# Nanobody design against an ABM domain-containing protein

The target is an ABM domain-containing protein from an Acidimicrobiaceae bacterium.

Target sequence: MTKKIRFWAEYDVKPGCIDQLREVVQQQSRWAEDGEPGSLAMNWYLSPDGSRLYTFATEEDMDATWFHSKRWSENPFAEPFGELVETRRMCMYGPIDDKYKELMSKAGIEIEYFEWLTGFDRQTN

Starting nanobody, numbered sequentially along the chain: QVQLVESGGGLVQAEGSLRLSCLVSGDSYGFFFMGWYRQAPGKQREFVARISLLEFPRYADSVRGRFTISKDNSKKTLYLQMGSLQPEDTAVYYCRLIFNGAYWGQGTQVTVSS

Here is the predicted structure of the unmutated complex.
């Protein structure tokens, strides 16, 4: 029983772009950390040869997911990021509301959705 | 593969109006930002307007209040309604899509005569 929403995306990285990619992704991560308190985690991972980029992120709940999506509609780093990568796959995990799914579908954004089956998150005091 | 095709450019008198269209075609989709840029002769390409996934528009200061960006997701089309046109708006206007890579259209010429 979790309200958390998780996001996973996979990108191909354009050749010769690793230094620029590191800088832009660091800027995006700090921008989210500074302004999105409901975004509990956002981590980016690069393959050893630098050709594939992955992100795993966790939103506190669906309200935090809407806040993140709305705020990221004004992301100042979206253009420099988009010039460095191509998105291969996007997945969302958890109790995503139908209004959100409909918005993404109508916008032509392909997302694979997965319902929570079981699991736990350890709490830290 | 995504292709962007602009249309609606042309010659118009100062204070006139034009509506540009940008059709997104291909099998791929999923765009986070769509926008318009322009390039006047001898100048670098500059930002005009963009609209986000949640349809939040942003405008360059030089066009705020005169231009309106919108999109129709069912037609996969981005629009730029340009009003109160001035000779300084003369440029090639380019559609841009950012999400699954960055894509540019081929451009459509807008010429505003005095």
């Amino acid at each position: 029983m979790t309200k958390k929403i998780r996001f996973w995306a996979e990108y191909d990285v354009k050749p010769g772009c690793i230094d620029q990619l590191r800088e832009v992704v660091q800027q995006q991560s700090r921008w989210a950390e500074d302004g999105e308190p409901g975004s509990l985690a956002m981590n980016w991972y690069l393959s050893p040869d630098g050709s594939r980029l992955y992100t795993f992120a966790t939103e506190e709940d669906m309200d935090a997911t809407w806040f993140h999506s709305k705020r990221w509609s004004e992301n100042p780093f979206a253009e420099p990021f988009g010039e460095l990568v191509e998105t291969r796959r996007m997945c969302m995990y958890g109790p995503i509301d139908d209004k959100y799914k409909e918005l993404m579908s109508k916008a032509g954004i392909e997302i694979e959705y997965f319902e929570w089956l079981t699991g736990f998150d350890r709490q830290t005091n | 593969q995504v292709q962007l095709v602009e249309s609606g450019g042309g010659l118009v008198q100062a204070e006139g109006s034009l509506r540009l269209s940008c059709l997104v075609s291909g099998d791929s989709y999923g765009f986070f930002f769509m926008g318009w840029y322009r390039q006047a002769p001898g100048k670098q390409r500059e930002f005009v307007a963009r609209i986000s996934l949640l349809e939040f528009p942003r405008y360059a200061d030089s066009v705020r209040g005169r231009f309106t960006i919108s999109k129709d997701n069912s037609k996969k089309t981005l629009y730029l309604q340009m009003g109160s046109l001035q000779p300084e708006d003369t440029a090639v206007y380019y559609c841009r899509l950012i999400f699954n890579g960055a894509y540019w259209g081929q451009g459509t010429q807008v010429t505003v005569s005095s």

All structures and binding outcomes here are computed predictions, not measurements.

1. The first variant adds F31L, R58K, N100D and Y103F to the starting nanobody, and predicted affinity decreases. Beforehand, R58 in CDR2 forms a salt bridge with target E74 and N100 in CDR3 hydrogen-bonds to target T87, while F31 and Y103 make only glancing contact. Aspartate at 100 cannot donate a side-chain hydrogen bond, which may matter, but the variant cannot be placed reliably on the target. The starting sequence remains the working design.

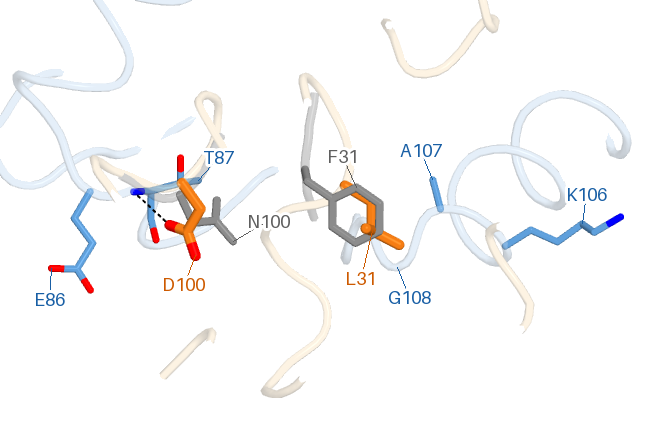
N100D and F31L near target E86, T87 and A107, with old side chains gray, new ones orange and target residues blue. The close-ups each come from a single predicted structure, whose polar contacts are dashed; the description keeps to bonds found in a majority of the models.

2. With S52F in CDR2 and A102G in CDR3, the modelled interface improves greatly. S52 hydrogen-bonds to target S73, whereas F52 lies across target S69, W72 and S73, plausibly burying more of that helix. G102 gives up alanine's packing against target E83. The nanobody shifts, bringing its L54 from target K70 to K106 and A107, and its E55 against target L103. The two mutations' effects cannot be separated, and both enter the working design.

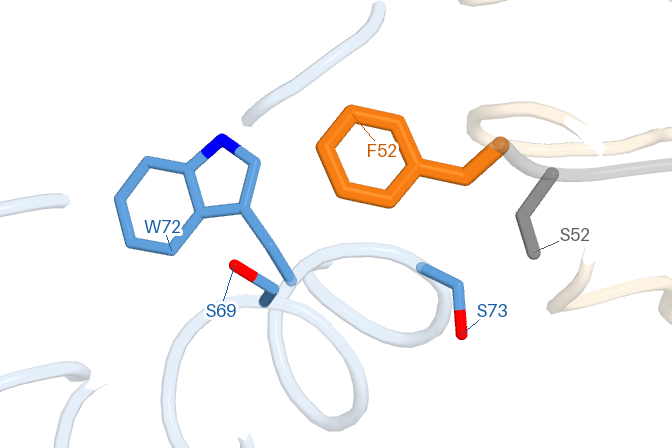
S52F beside target S69, W72 and S73.

3. The CDR1 mutations F31M and F32L increase predicted affinity. Position 31 only grazes the target with either side chain. L32 keeps the contact that F32 has with target I109 but loses M90. Elsewhere, binder Y29 gains packing with target I109, framework N73 with target A107, and binder F99 with target W72, so the benefit may be indirect. Both mutations are carried forward.

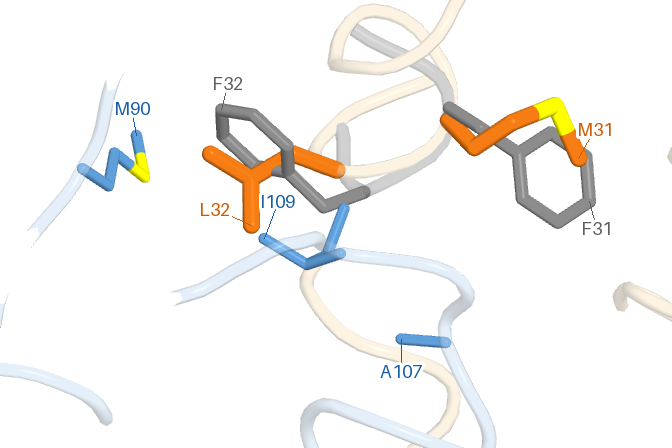
F32L and F31M with target M90, A107 and I109.

4. F56G and R58Y, both in CDR2, make the modelled interface deteriorate sharply. In the working design, F56 rests against target K70, and R58 now only brushes target S73 and E74. Glycine removes the ring and loosens the backbone, a plausible cost, although there is no dependable model of the complex to confirm it. Neither mutation is kept.

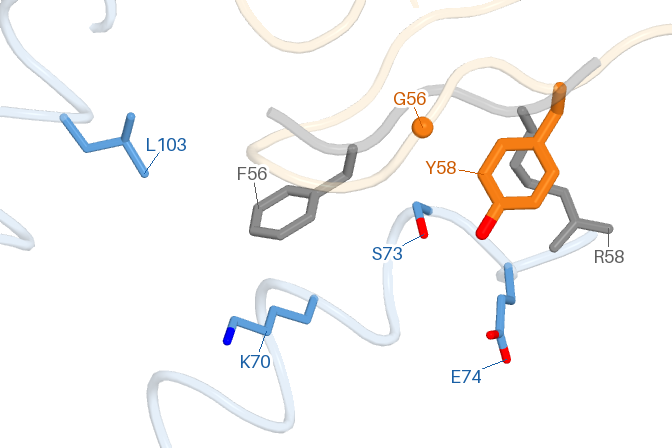
R58Y and F56G near target K70, S73, E74 and L103.

5. Combining L54K and R58Y in CDR2 with R96N and F99P in CDR3 brings a large decrease in predicted affinity. K54 loses leucine's packing against target K106 and A107, and N96 loses arginine's salt bridges to target E79 and E83. P99 meets target G82 and V85 in place of the aromatic W72 and F81. Y58 gains packing with target S73 and E74, and binder R50 pairs with target E79, but these gains apparently fail to compensate. The working design stands.

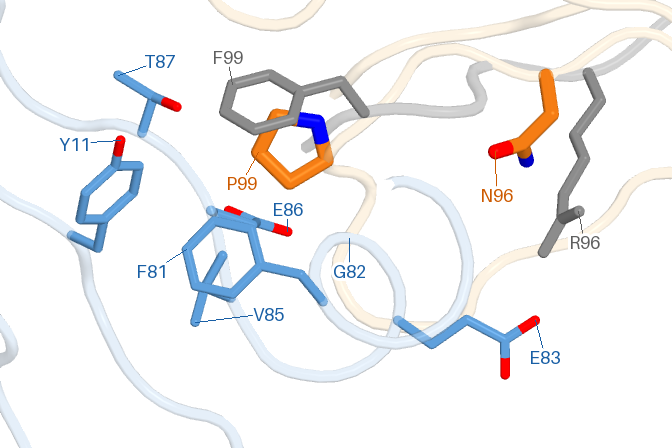
F99P and R96N with target F81, G82, E83 and V85.

6. When F52W in CDR2 is paired with G101R in CDR3, the modelled interface deteriorates. W52 still covers target W72 and S73 and adds a hydrogen bond to the backbone of S69. R101 retains glycine's backbone bonds to target G82 and V85 but loses the bond to K14. Binder F33 and F99 also come away from target W72, suggesting that the added bulk disturbs neighbouring contacts. The pair is dropped.

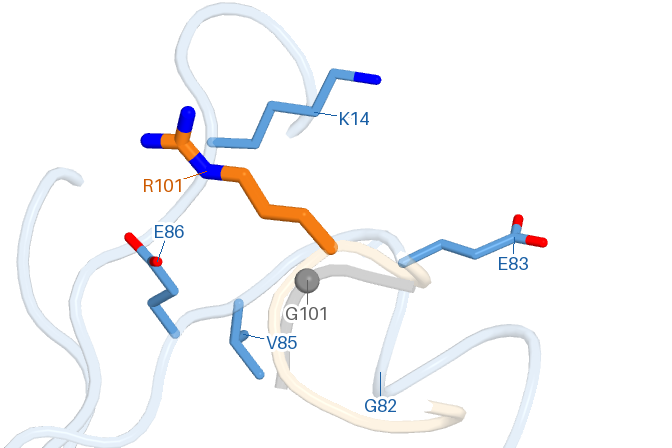
G101R among target K14, G82, E83, V85 and E86.

7. Y29D in CDR1 and R96H in CDR3 decrease predicted affinity. Y29 lies along the target strand from T87 to M90 and reaches I109 and E110. Aspartate gives up that broad contact and puts a negative charge near target E110. H96, shorter than arginine and mostly neutral, loses the salt bridges to target E79 and E83. Either loss could explain the result, and neither mutation is retained.

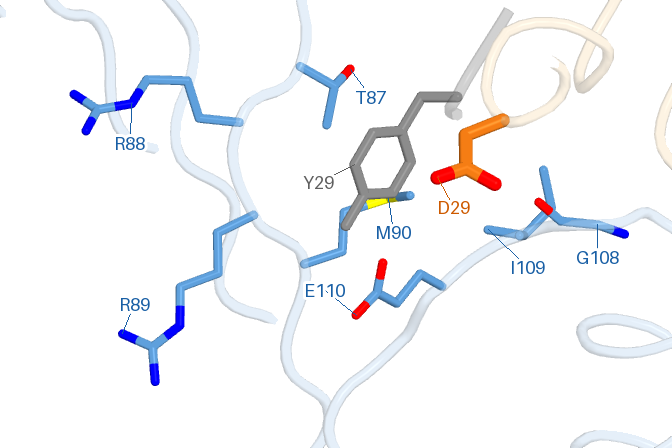
Y29D beside target T87 to M90, I109 and E110.

8. A variant carrying F52V, E55V, I98S and N100R shows a steep decrease in predicted affinity and is set aside. In the working design, CDR2 residues F52 and E55 contact the target's W72 helix and L103, respectively. In CDR3, I98 sits against target E79 and N100 hydrogen-bonds to target T87. Smaller side chains at 52 and 98 probably sacrifice packing, but the variant's placement is too uncertain to tell.

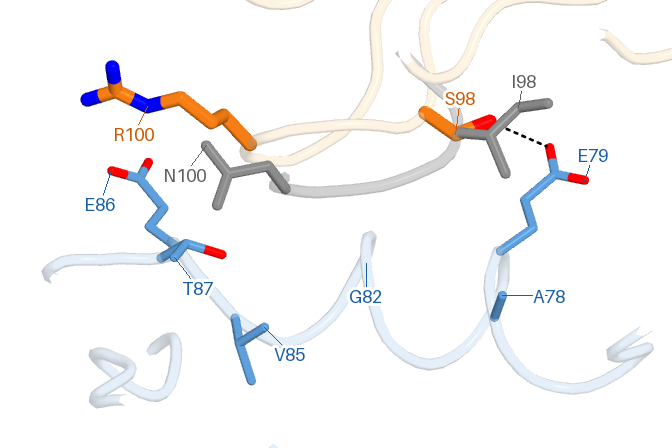
N100R and I98S near target A78, E79, E86 and T87.

9. With L32V in CDR1 and L53H in CDR2, the modelled interface deteriorates markedly. V32 still touches target I109, while H53 meets target M104 and I109 instead of leucine's L103 and M104. A polar ring may suit this hydrophobic patch poorly. Binder F33 and F99 also lose target W72, and binder G102 loses its backbone bond to target G82. The working design is unchanged.

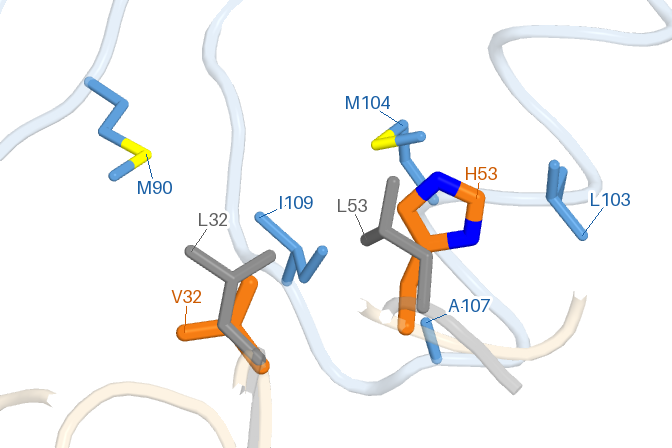
L53H and L32V with target M90, L103, M104 and I109.

10. The neighbouring CDR2 mutations F52L and L53N lead to a decrease in predicted affinity. L52 holds target W72 and S73 but no longer reaches S69, and N53 only skims target L103 and M104, where leucine packs. Binder F33 and F99 again lose target W72. This stretch appears to prefer its existing hydrophobic side chains, which stay in place.

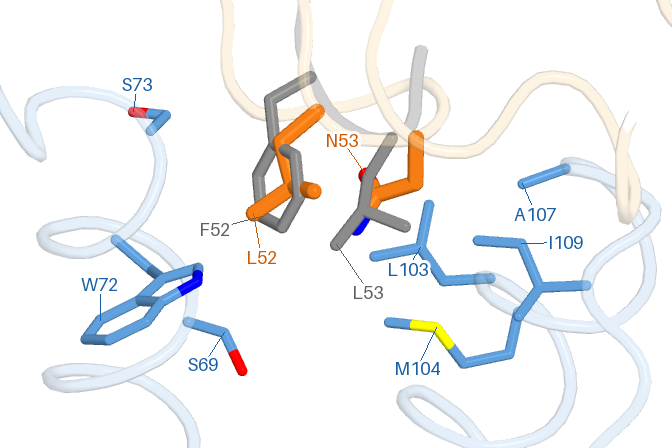
F52L and L53N with target S69, W72, S73, L103 and M104.

11. After S28G in CDR1 and F99Q in CDR3, the modelled interface improves. G28 lightly touches target G108, whereas serine has no stable contact. Q99 preserves phenylalanine's packing with target F81 and replaces its packing against target W72 with a hydrogen bond, so a polar group seems acceptable here. Binder L53 also gains target A107, and binder F56 gains target W66. Both mutations join the working design.

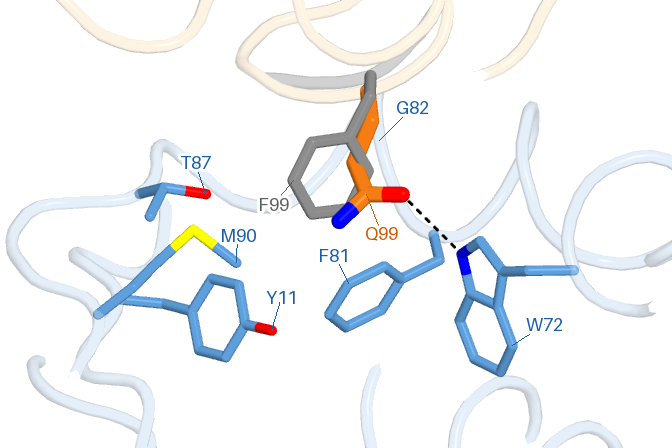
F99Q among target Y11, W72, F81 and M90.

12. L54F in CDR2, together with the reversions L32F, F52S and A102G, decreases predicted affinity substantially. S52 keeps only target S73, and F54 moves onto that same helix, leaving leucine's contacts with target K106 and A107. F32 retains target I109, and A102 adds packing with target E83. The nanobody shifts and its Y29 loses packing with target T87 and M90. Undoing variant 2 may account for much of the cost, and the variant is discarded.

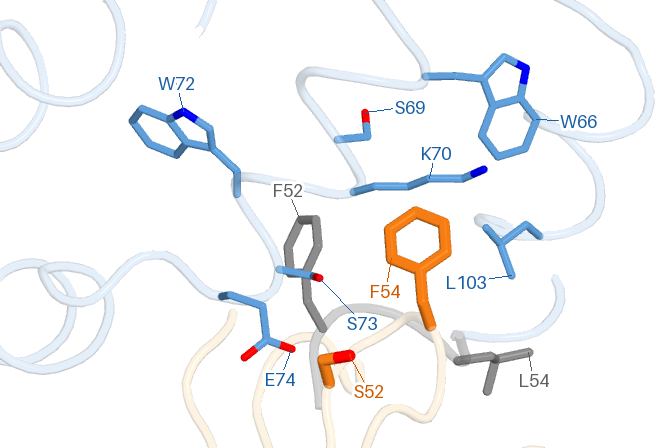
L54F and F52S beside target W66, S69, K70, S73 and L103.

13. F56I in CDR2 and Y103L in CDR3 cause the modelled interface to deteriorate severely. F56 by now spans target W66, S69 and K70, and Y103 both packs against and hydrogen-bonds to target E86. The aliphatic replacements lack the flat rings and the hydroxyl that probably support these contacts, though no reliable binding arrangement emerges for comparison. Both aromatic residues stay.

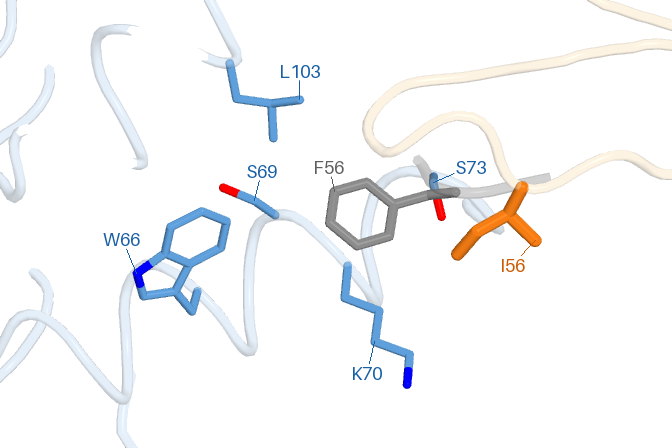
F56I near target W66, S69, K70 and L103.

14. With F33Y in CDR1 and G101N in CDR3, predicted affinity decreases sharply. Y33 adds hydrogen bonds to the target backbone at W72 and S73 but stops packing against W72. N101 gains a hydrogen bond to target E86 and loses glycine's bond to target K14. Binder Q99 also loses its bond to target W72. The new polar contacts seem not to repay what they displace, and neither mutation is adopted.

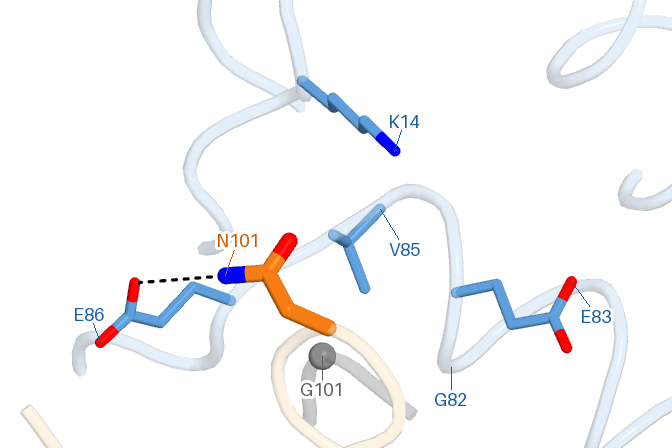
G101N with target K14, G82, V85 and E86.

15. The variant with Y29F, M31F and L32F in CDR1 and R58N in CDR2 improves the modelled interface and becomes the working design. F29 keeps its packing with target T87 to M90 and I109 without tyrosine's hydrogen bonds, suggesting that the ring matters most. F32 adds target M90 to I109, F31 remains peripheral, and N58 gives up arginine's packing with target E74, whose backbone now bonds to binder R50. Since variant 3 is reversed here, the preference at 31 and 32 may be weak or depend on context.

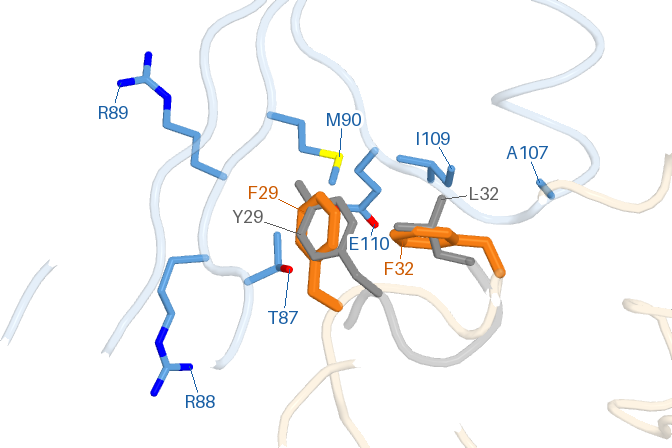
Y29F and L32F along target T87 to M90 and I109.

16. Introducing F32E, F52I, L54K and N100F across the three CDRs greatly decreases predicted affinity. Charges replace F32, which contacts the hydrophobic target residues M90 and I109, and L54, which lies against the positive target K106. I52 lacks the ring that covers the target's W72 helix, and F100 cannot reproduce asparagine's hydrogen bonds to target T87. These are only plausible costs, because the variant has no trustworthy docked position. It is not carried forward.

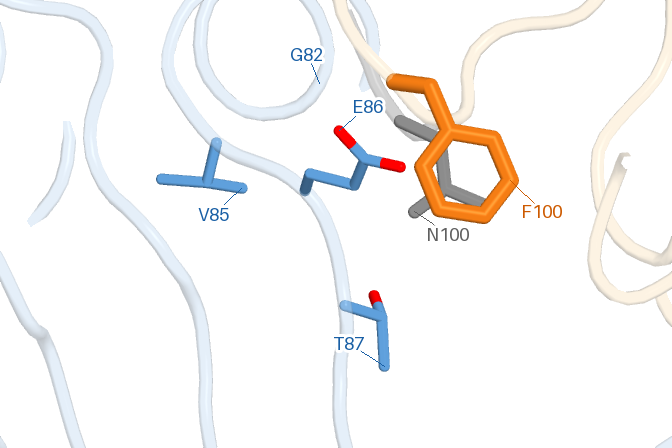
N100F, laid onto the earlier design's pose, with target G82, V85, E86 and T87.

17. With F31G in CDR1 and F56Y in CDR2, the modelled interface deteriorates strongly. Y56 keeps target K70 and gains S73 but loses phenylalanine's contacts with W66, S69 and L103. Position 31 has little direct contact either way, yet binder F29 comes away from target T87, R88 and R89. Glycine may loosen CDR1, or the added hydroxyl may displace the ring at 56. Neither mutation is kept.

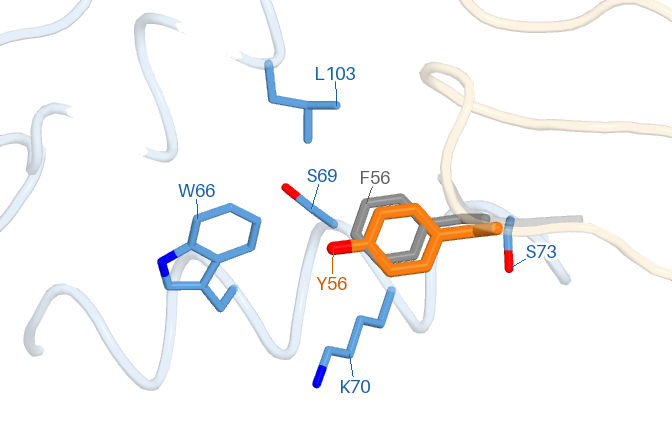
F56Y beside target W66, S69, K70, S73 and L103.

The best design overall is variant 15, which differs from the start by S28G, Y29F, S52F, R58N, F99Q and A102G. Its predicted affinity is far higher than that of the starting nanobody, and its interface is modelled with confidence.

Final sequence: QVQLVESGGGLVQAEGSLRLSCLVSGDGFGFFFMGWYRQAPGKQREFVARIFLLEFPNYADSVRGRFTISKDNSKKTLYLQMGSLQPEDTAVYYCRLIQNGGYWGQGTQVTVSS

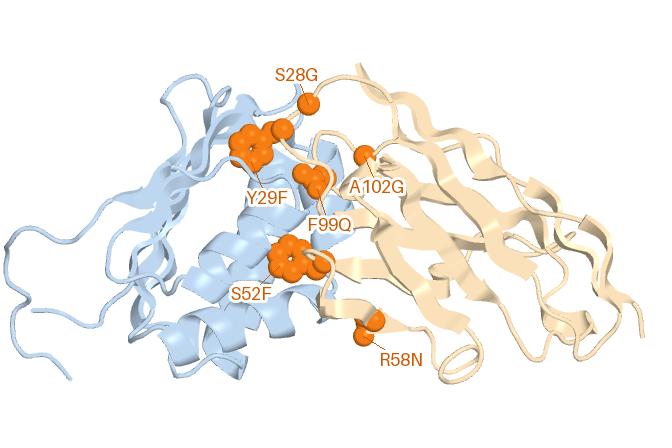
The final complex, with the target pale blue, the binder pale orange and side chains that differ from the start as orange spheres.

Against this target, the predictions favor aromatic and hydrophobic packing from CDR1 and CDR2. Binder F29 covers the target strand from T87 to M90, and phenylalanine or leucine at 32 meets target I109. Binder F52 and F56 cover the target helix from W66 to S73, while binder L53 and L54 engage the target helix from L103 to A107. Every variant replacing one of these four CDR2 residues fares worse, although each also carries other mutations.

Along target E79 to T87, the predictions favor polar partners: binder R50 and R96 for the acidic E79 and E83, framework Y37 for a hydrogen bond to E79, and binder N100 for hydrogen bonds to T87. They also favor glycine at binder positions 101 and 102, where the backbone approaches target G82 and V85. Glutamine is accommodated at 99, and the starting salt bridge from 58 appears dispensable.

The changes to avoid, as far as these combined mutations show, are charges at binder positions 29, 32 and 54, polar residues at 53, loss of the positive charge at 96, and larger residues at 101. Extra hydrogen bonds that come at the expense of existing packing, particularly around target W72, are no assurance of higher predicted affinity.